Client: Which surface of the target does this minibinder cover?

Consultant: Its strands lie across an arginine-rich patch of helices, loops and strands on YhcF, a GntR-family DNA-binding transcriptional regulator from Actinomycetes. All structures, and all verdicts on whether binding rises, falls or holds, are computed rather than measured.

Client: Here is the target: MIITVDPRSYLPPFEQVRDQIRGRVGTGELPVGSRLPPVRRLAADLGVAPNTVARAYRELEREGVLDGRGARGTFVAAPPQQPERTAEPPASGEPGGDVRNSVRDLVRRARDTGMDRAAVLALVSREWDAASVTAGEEHR

And the 64-residue starting binder: SRRLKRGYESYYDLNTYVAVEYEYYEDDNGNEDPDVSERAYYYEYNSSTGEYELVYTFYFDYDQ

Predicted starting complex, target first:
């Protein structure tokens, strides 16, 4: 992977690294499923501190550009699909039905226990955020 | 035969801290072969708490 960091740029080194990786993913120079170098190795190749590379990788993971795969490393993620195309599995008439049915069950059970709308939404938001935080973390 | 070695490095800037543990083999001349594993613990500074908080761990295993 050829990335250049210009120490004379107004952009911080981590932004330069982040932006160049994002660009190469966007153009296909880094294909989906490509494995990124380890943090220490890339930092040494670029002449920057490892926290520069780690920050760039983390921000790209937050954006969905990179995907952490545990001990196998960090990879270029599949790009997000538009809603009408991404989740279309083989033409099952009800795939979103499972998610919708689960939400329907959640709402019914929550109302039966006395939760109001705000409490249910807050719970869902919290669970969504917790899942997003742990997506790249394996164990520590 | 080659001997497995472990290394540790840490780096700090205004908003981030990273600690890196890695393993490598030393060749017969005492030179380091490329790393066989790496674990990078990445922290971000939280201005609300005044502390660096672990936000992500990068794992790399070079072996096939």
């Amino acid at each position: 992977m050829i990335i250049t960091v210009d120490p004379r740029s107004y952009l911080p080194p981590f932004e330069q690294v982040r932006d160049q990786i994002r660009g190469r993913v966007g153009t296909g120079e880094l294909p989906v499923g490509s494995r990124l170098p380890p943090v220490r190795r890339l930092a040494a190749d670029l002449g920057v501190a490892p926290n520069t590379v780690a920050r760039a990788y983390r921000e790209l993971e937050r954006e969905g550009v990179l995907d952490g795969r545990g001990a196998r490393g960090t990879f270029v993620a599949a790009p997000p699909q538009q809603p009408e195309r991404t989740a279309e599995p083989p033409a099952s008439g009800e795939p979103g039905g499972d998610v919708r049915n689960s939400v329907r069950d959640l709402v019914r059970r929550a109302r039966d226990t006395g939760m109001d709308r705000a409490a249910v939404l807050a719970l869902v938001s919290r669970e969504w955020d917790a899942a997003s935080v742990t997506a790249g973390e394996e164990h520590r | 035969s080659r001997r497995l070695k472990r290394g540790y490095e840490s780096y700090y800037d205004l908003n981030t801290y990273v600690a890196v543990e890695y393993e490598y083999y030393e060749d017969d001349n005492g030179n380091e072969d490329p790393d066989v594993s790496e674990r990078a613990y990445y922290y971000e500074y939280n201005s609300s708490t005044g502390e660096y908080e672990l936000v992500y761990t990068f794992y790399f295993d070079y072996d096939q």

What does the replacement D35N do?

Consultant: Binder Asp35, in strand 3, forms a salt bridge with target Arg40. With asparagine, predicted affinity is far lower, and no reliable binding arrangement emerges. The two side chains are similar in shape, so the lost charge is the likely cause.

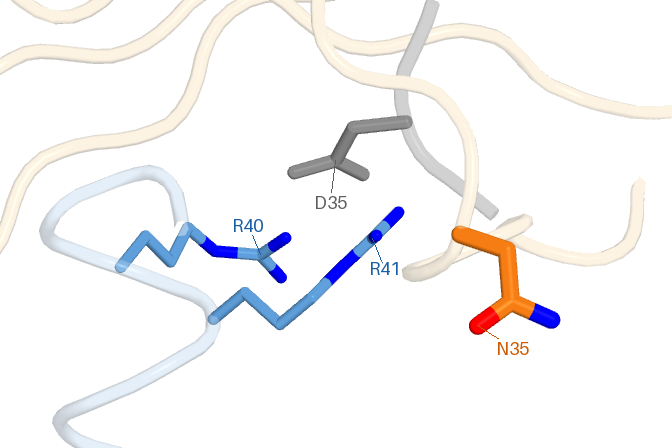
D35N laid onto the earlier pose, with the old side chain gray, the new one orange, and target Arg40 and Arg41 blue. Throughout, dashed lines are the polar contacts of just the one model drawn; some don't hold up in repeat predictions, and the text doesn't count them.

Client: And Y22A?

Consultant: Binder Tyr22, in strand 2, lies against target Arg40 and hydrogen-bonds to it. This variant is inferior by the score. Alanine hardly reaches the arginine, probably leaving it less supported.

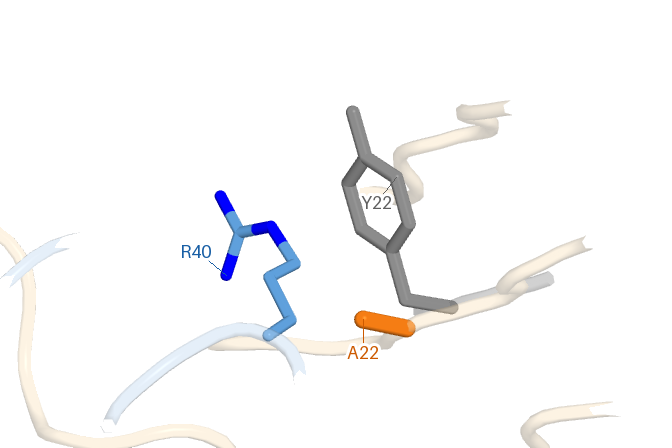
Y22A beside target Arg40.

Client: What about F58L?

Consultant: In strand 4, binder Phe58 nestles among target Val39, Ala54, Tyr57 and Arg58. The predicted effect is negative. Leucine keeps only Tyr57 of these, and the binder shifts, suggesting that this hollow needs the broader ring.

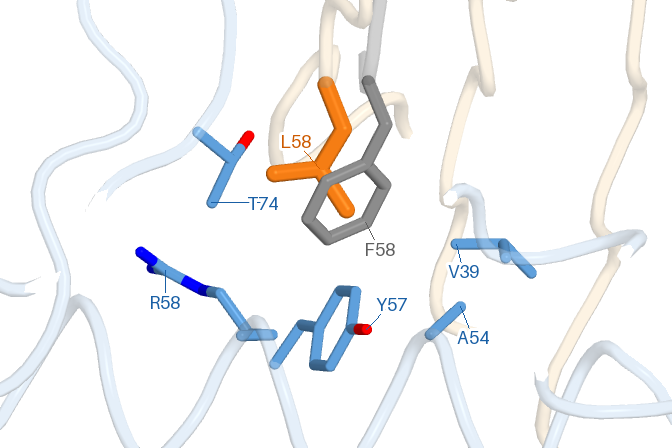
F58L with target Val39, Ala54, Tyr57, Arg58 and Thr74.

Client: How does E9R fare?

Consultant: Binder Glu9, in strand 1, rests on target Arg40 in a salt bridge. The variant is far inferior by the score and has no dependable pose. Reversing the charge presumably turns attraction into repulsion.

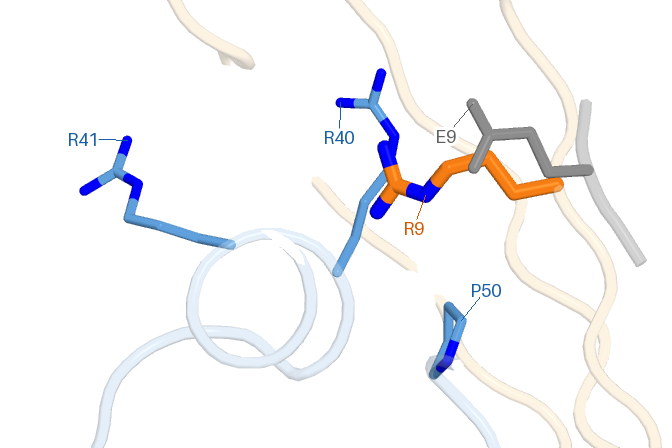
E9R laid onto the earlier pose, with target Arg40, Arg41 and Pro50.

Client: What happens with N15Y?

Consultant: Binder Asn15 sits in a loop, with no lasting target contact. Predicted affinity is about the same. Tyrosine only grazes target Arg55, apparently burying too little surface to matter.

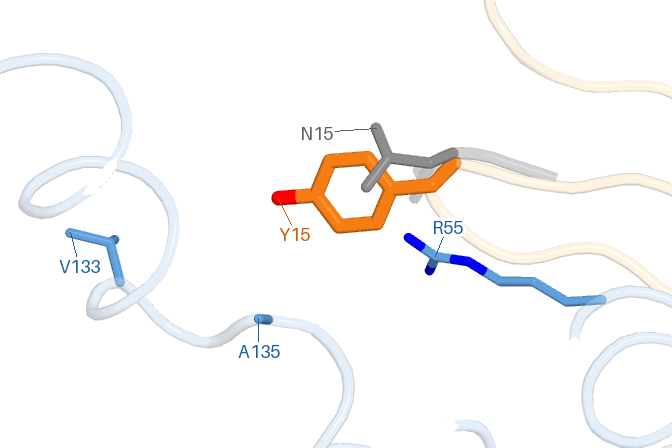
N15Y with target Arg55, Val133 and Ala135, the old binder laid onto the new pose.

Client: And P34Y?

Consultant: Binder Pro34, in strand 3, just brushes target Arg41. The predicted effect is roughly neutral. Tyrosine finds no stable partner, while binder Phe60 trades target Gly73 and Thr74 for Arg35, perhaps an even exchange.

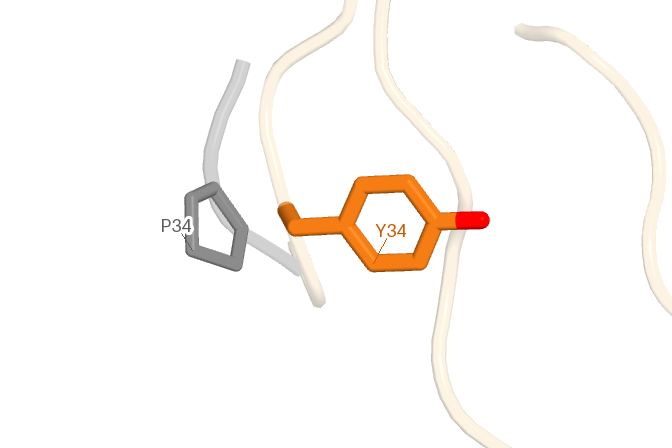
P34Y, the old binder laid onto the new pose, with no target residue near enough to draw.

Client: What does T16I do?

Consultant: Binder Thr16, in strand 2, hydrogen-bonds to target Asn51. By the score, the variant is about level with the running best. Isoleucine gives up that bond and leans on target Arg55, so new packing may offset the loss.

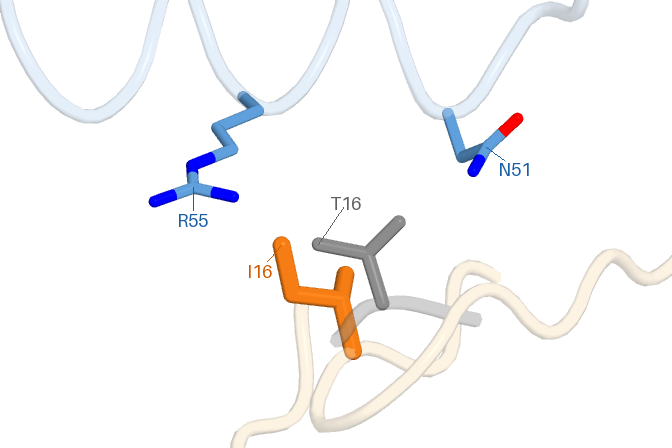
T16I with target Asn51 and Arg55.

Client: How about Y42W?

Consultant: Binder Tyr42, in strand 3, covers Ala54, Arg55 and Arg58 on a target helix. Predicted affinity hardly changes. Tryptophan covers the same residues, so either ring seems to serve, although the binder's hydrogen bonds to target Asn51 give way to other contacts.

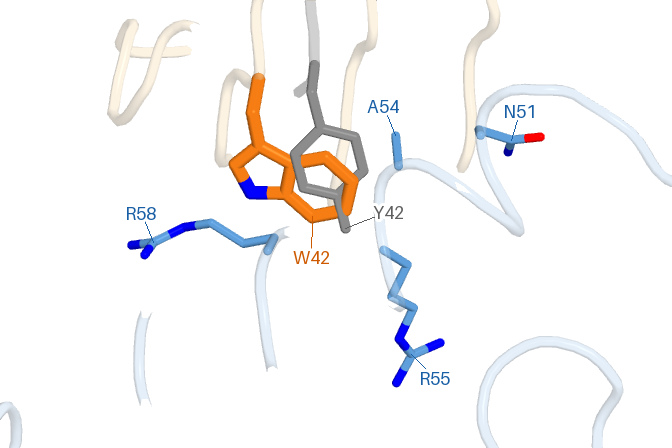
Y42W with target Asn51, Ala54, Arg55 and Arg58.

Client: And N15E?

Consultant: Binder Asn15, as before, has no regular partner on the target. The predicted effect is strongly negative, with no trustworthy pose. The contacts do not explain this, since an acid near target Arg55 would seem welcome.

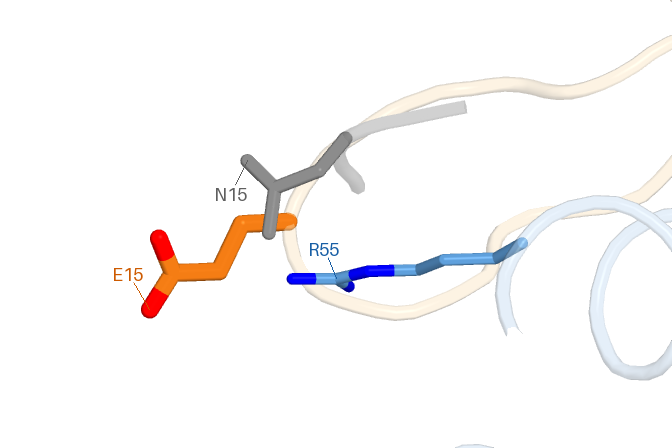
N15E laid onto the earlier pose, with target Arg55.

Client: What comes of F60Y?

Consultant: Binder Phe60, in strand 4, touches target Pro37, Pro38, Val39, Gly73 and Thr74. Predicted affinity is higher, and this variant replaces the starting design as the running best. Tyrosine keeps target Pro38 and now lies against Arg35, hydrogen-bonding to it. That polar link plausibly outweighs the lost packing.

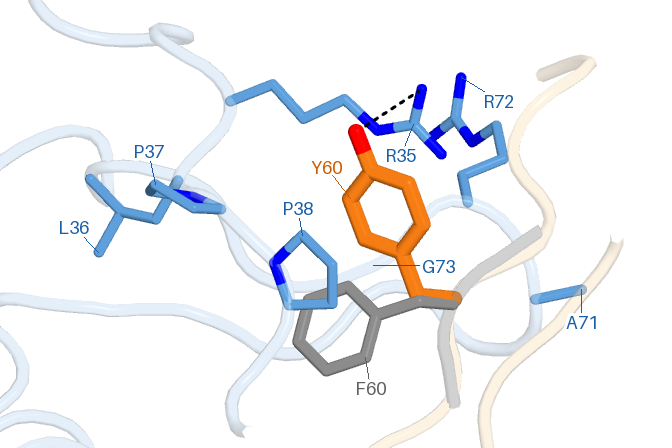
F60Y with target residues including Arg35, Pro37, Pro38 and Gly73.

Client: With F60Y carried forward, what does Y59K do?

Consultant: Binder Tyr59, in strand 4, lies over target Gly70. Predicted affinity is far lower, and the binder cannot be placed with confidence. Glycine exposes backbone that suits a flat ring; lysine probably loses that fit while bringing positive charge toward a basic surface.

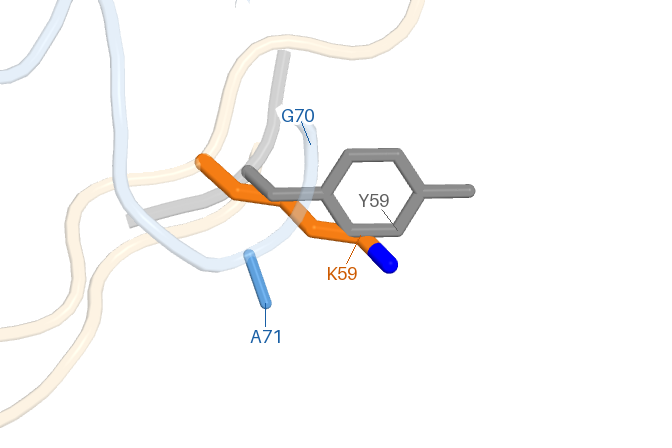
Y59K with target Gly70 and Ala71.

Client: And D61Y?

Consultant: Binder Asp61, further along strand 4, hydrogen-bonds through its backbone to target Arg35 and Ala71, and also rests on Ala71. The predicted effect is negative. Tyrosine preserves those contacts, but binder Tyr62 leaves target Pro38. That loss, or the removal of an acid near target Arg35, may be responsible.

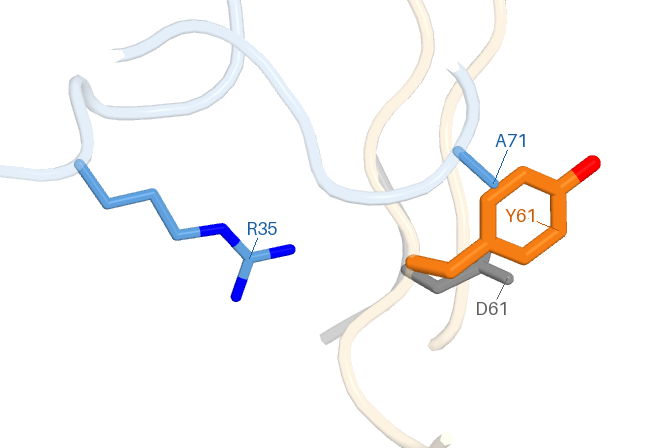
D61Y with target Arg35 and Ala71.

Client: What about E9Y?

Consultant: Binder Glu9 still pairs with target Arg40. The variant is far inferior by the score. Tyrosine contacts target Arg40 and Pro50, but the salt bridge is gone, as is binder Tyr22's hydrogen bond. Together with E9R, this suggests that the position needs negative charge.

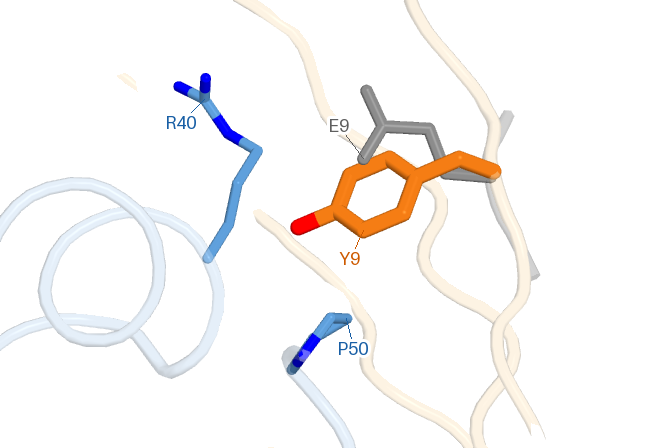
E9Y with target Arg40 and Pro50.

Client: How does Y22S compare?

Consultant: In the running best, binder Tyr22 offers target Arg40 both a ring and a hydrogen bond. Serine gives lower predicted affinity. Like alanine, it scarcely meets the arginine, so a hydroxyl without the ring's reach seems insufficient.

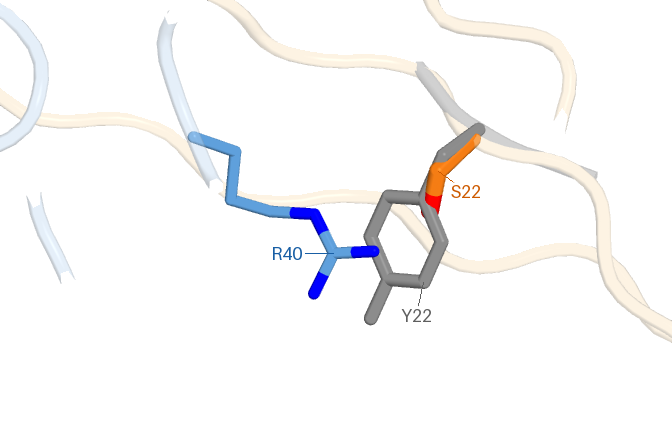
Y22S beside target Arg40.

Client: And P34K?

Consultant: Binder Pro34 has no persistent target contact in the running best. The variant is superior by the score and becomes the new running best. Lysine makes no lasting contact either, but binder Glu32, in a loop, gains a salt bridge with target Arg40. The benefit may be an indirect adjustment of that loop. Removing proline may not be enough, since tyrosine was neutral in the starting design.

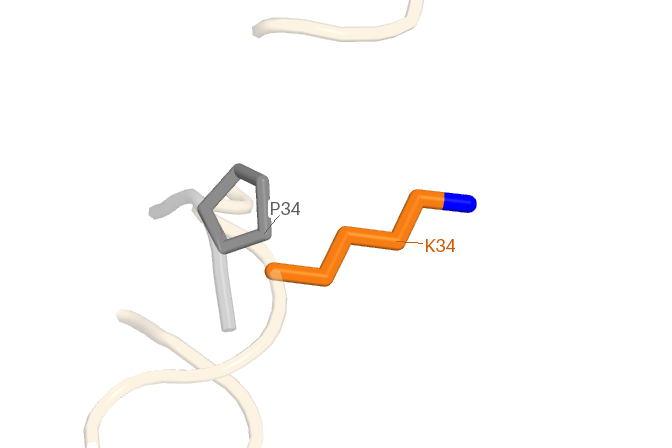
P34K, with no target residue near enough to draw.

Client: Keeping F60Y+P34K, what does V55A do?

Consultant: Binder Val55, in strand 4, only skims target Arg58. Predicted affinity is essentially unchanged. Alanine skims it too, suggesting that this side chain contributes little.

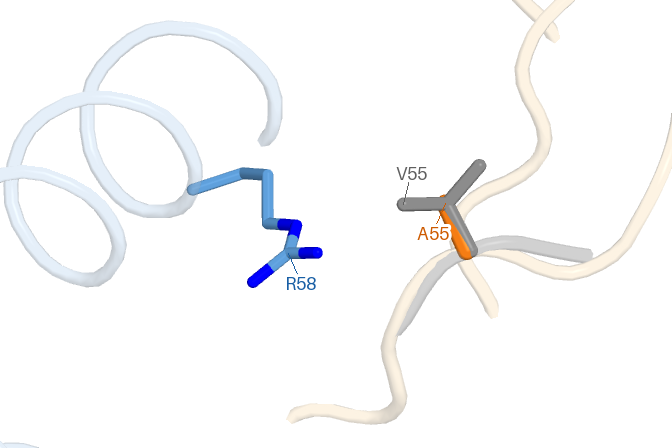
V55A beside target Arg58.

Client: And T16F?

Consultant: Binder Thr16 still hydrogen-bonds to target Asn51. The predicted effect is negative. Phenylalanine presses against target Asn51 and Arg55 without that bond. Isoleucine lost the bond at no clear cost, so the ring's bulk or shape is the likelier problem.

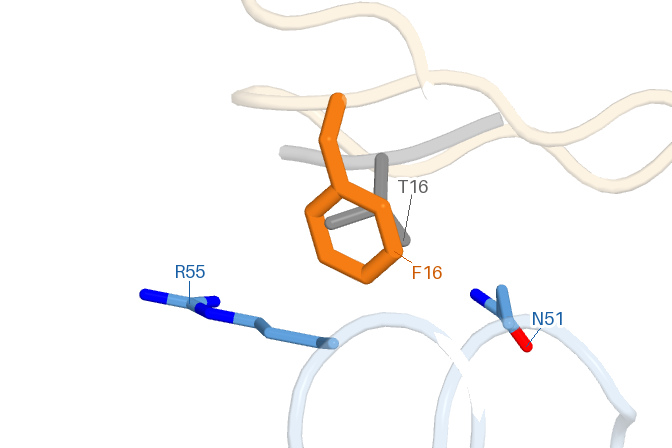
T16F with target Asn51 and Arg55.

Client: Which design is best overall?

Consultant: The one carrying F60Y+P34K, with a confidently modelled interface and far higher predicted affinity than the start: SRRLKRGYESYYDLNTYVAVEYEYYEDDNGNEDKDVSERAYYYEYNSSTGEYELVYTFYYDYDQ

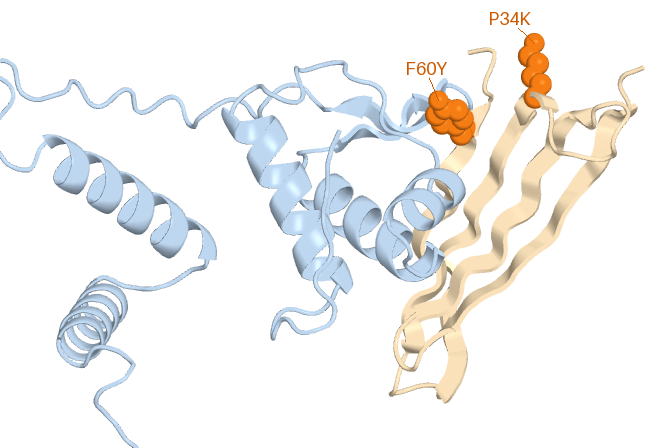
The whole final complex, target pale blue and binder pale orange, with the side chains changed by F60Y+P34K as orange spheres.

Client: So what does this target want from a binder?

Consultant: The predictions favor acids around target Arg40, especially binder Glu9 and Asp35, with Glu32 joining in and the Tyr22 ring alongside. Binder Glu38 hydrogen-bonds to the target backbone there, though no variant tests it.

They also favor aromatics along binder strand 4: Phe58 against the target's helices, Tyr59 over target Gly70, and Tyr60 beside target Arg35 and Pro38. Elsewhere on the binder, aspartate is preferred to tyrosine at 61, and lysine helps at 34, apparently indirectly. Position 42 accepts tyrosine or tryptophan, 16 threonine or isoleucine, and 55 valine or alanine.

They disfavor removing the binder's acids at 9 and 35, replacing its rings at 22 and 58 with smaller side chains, and placing lysine at 59, phenylalanine at 16 or glutamate at 15. Even on this basic surface, the predicted value of a charge depends on where it sits.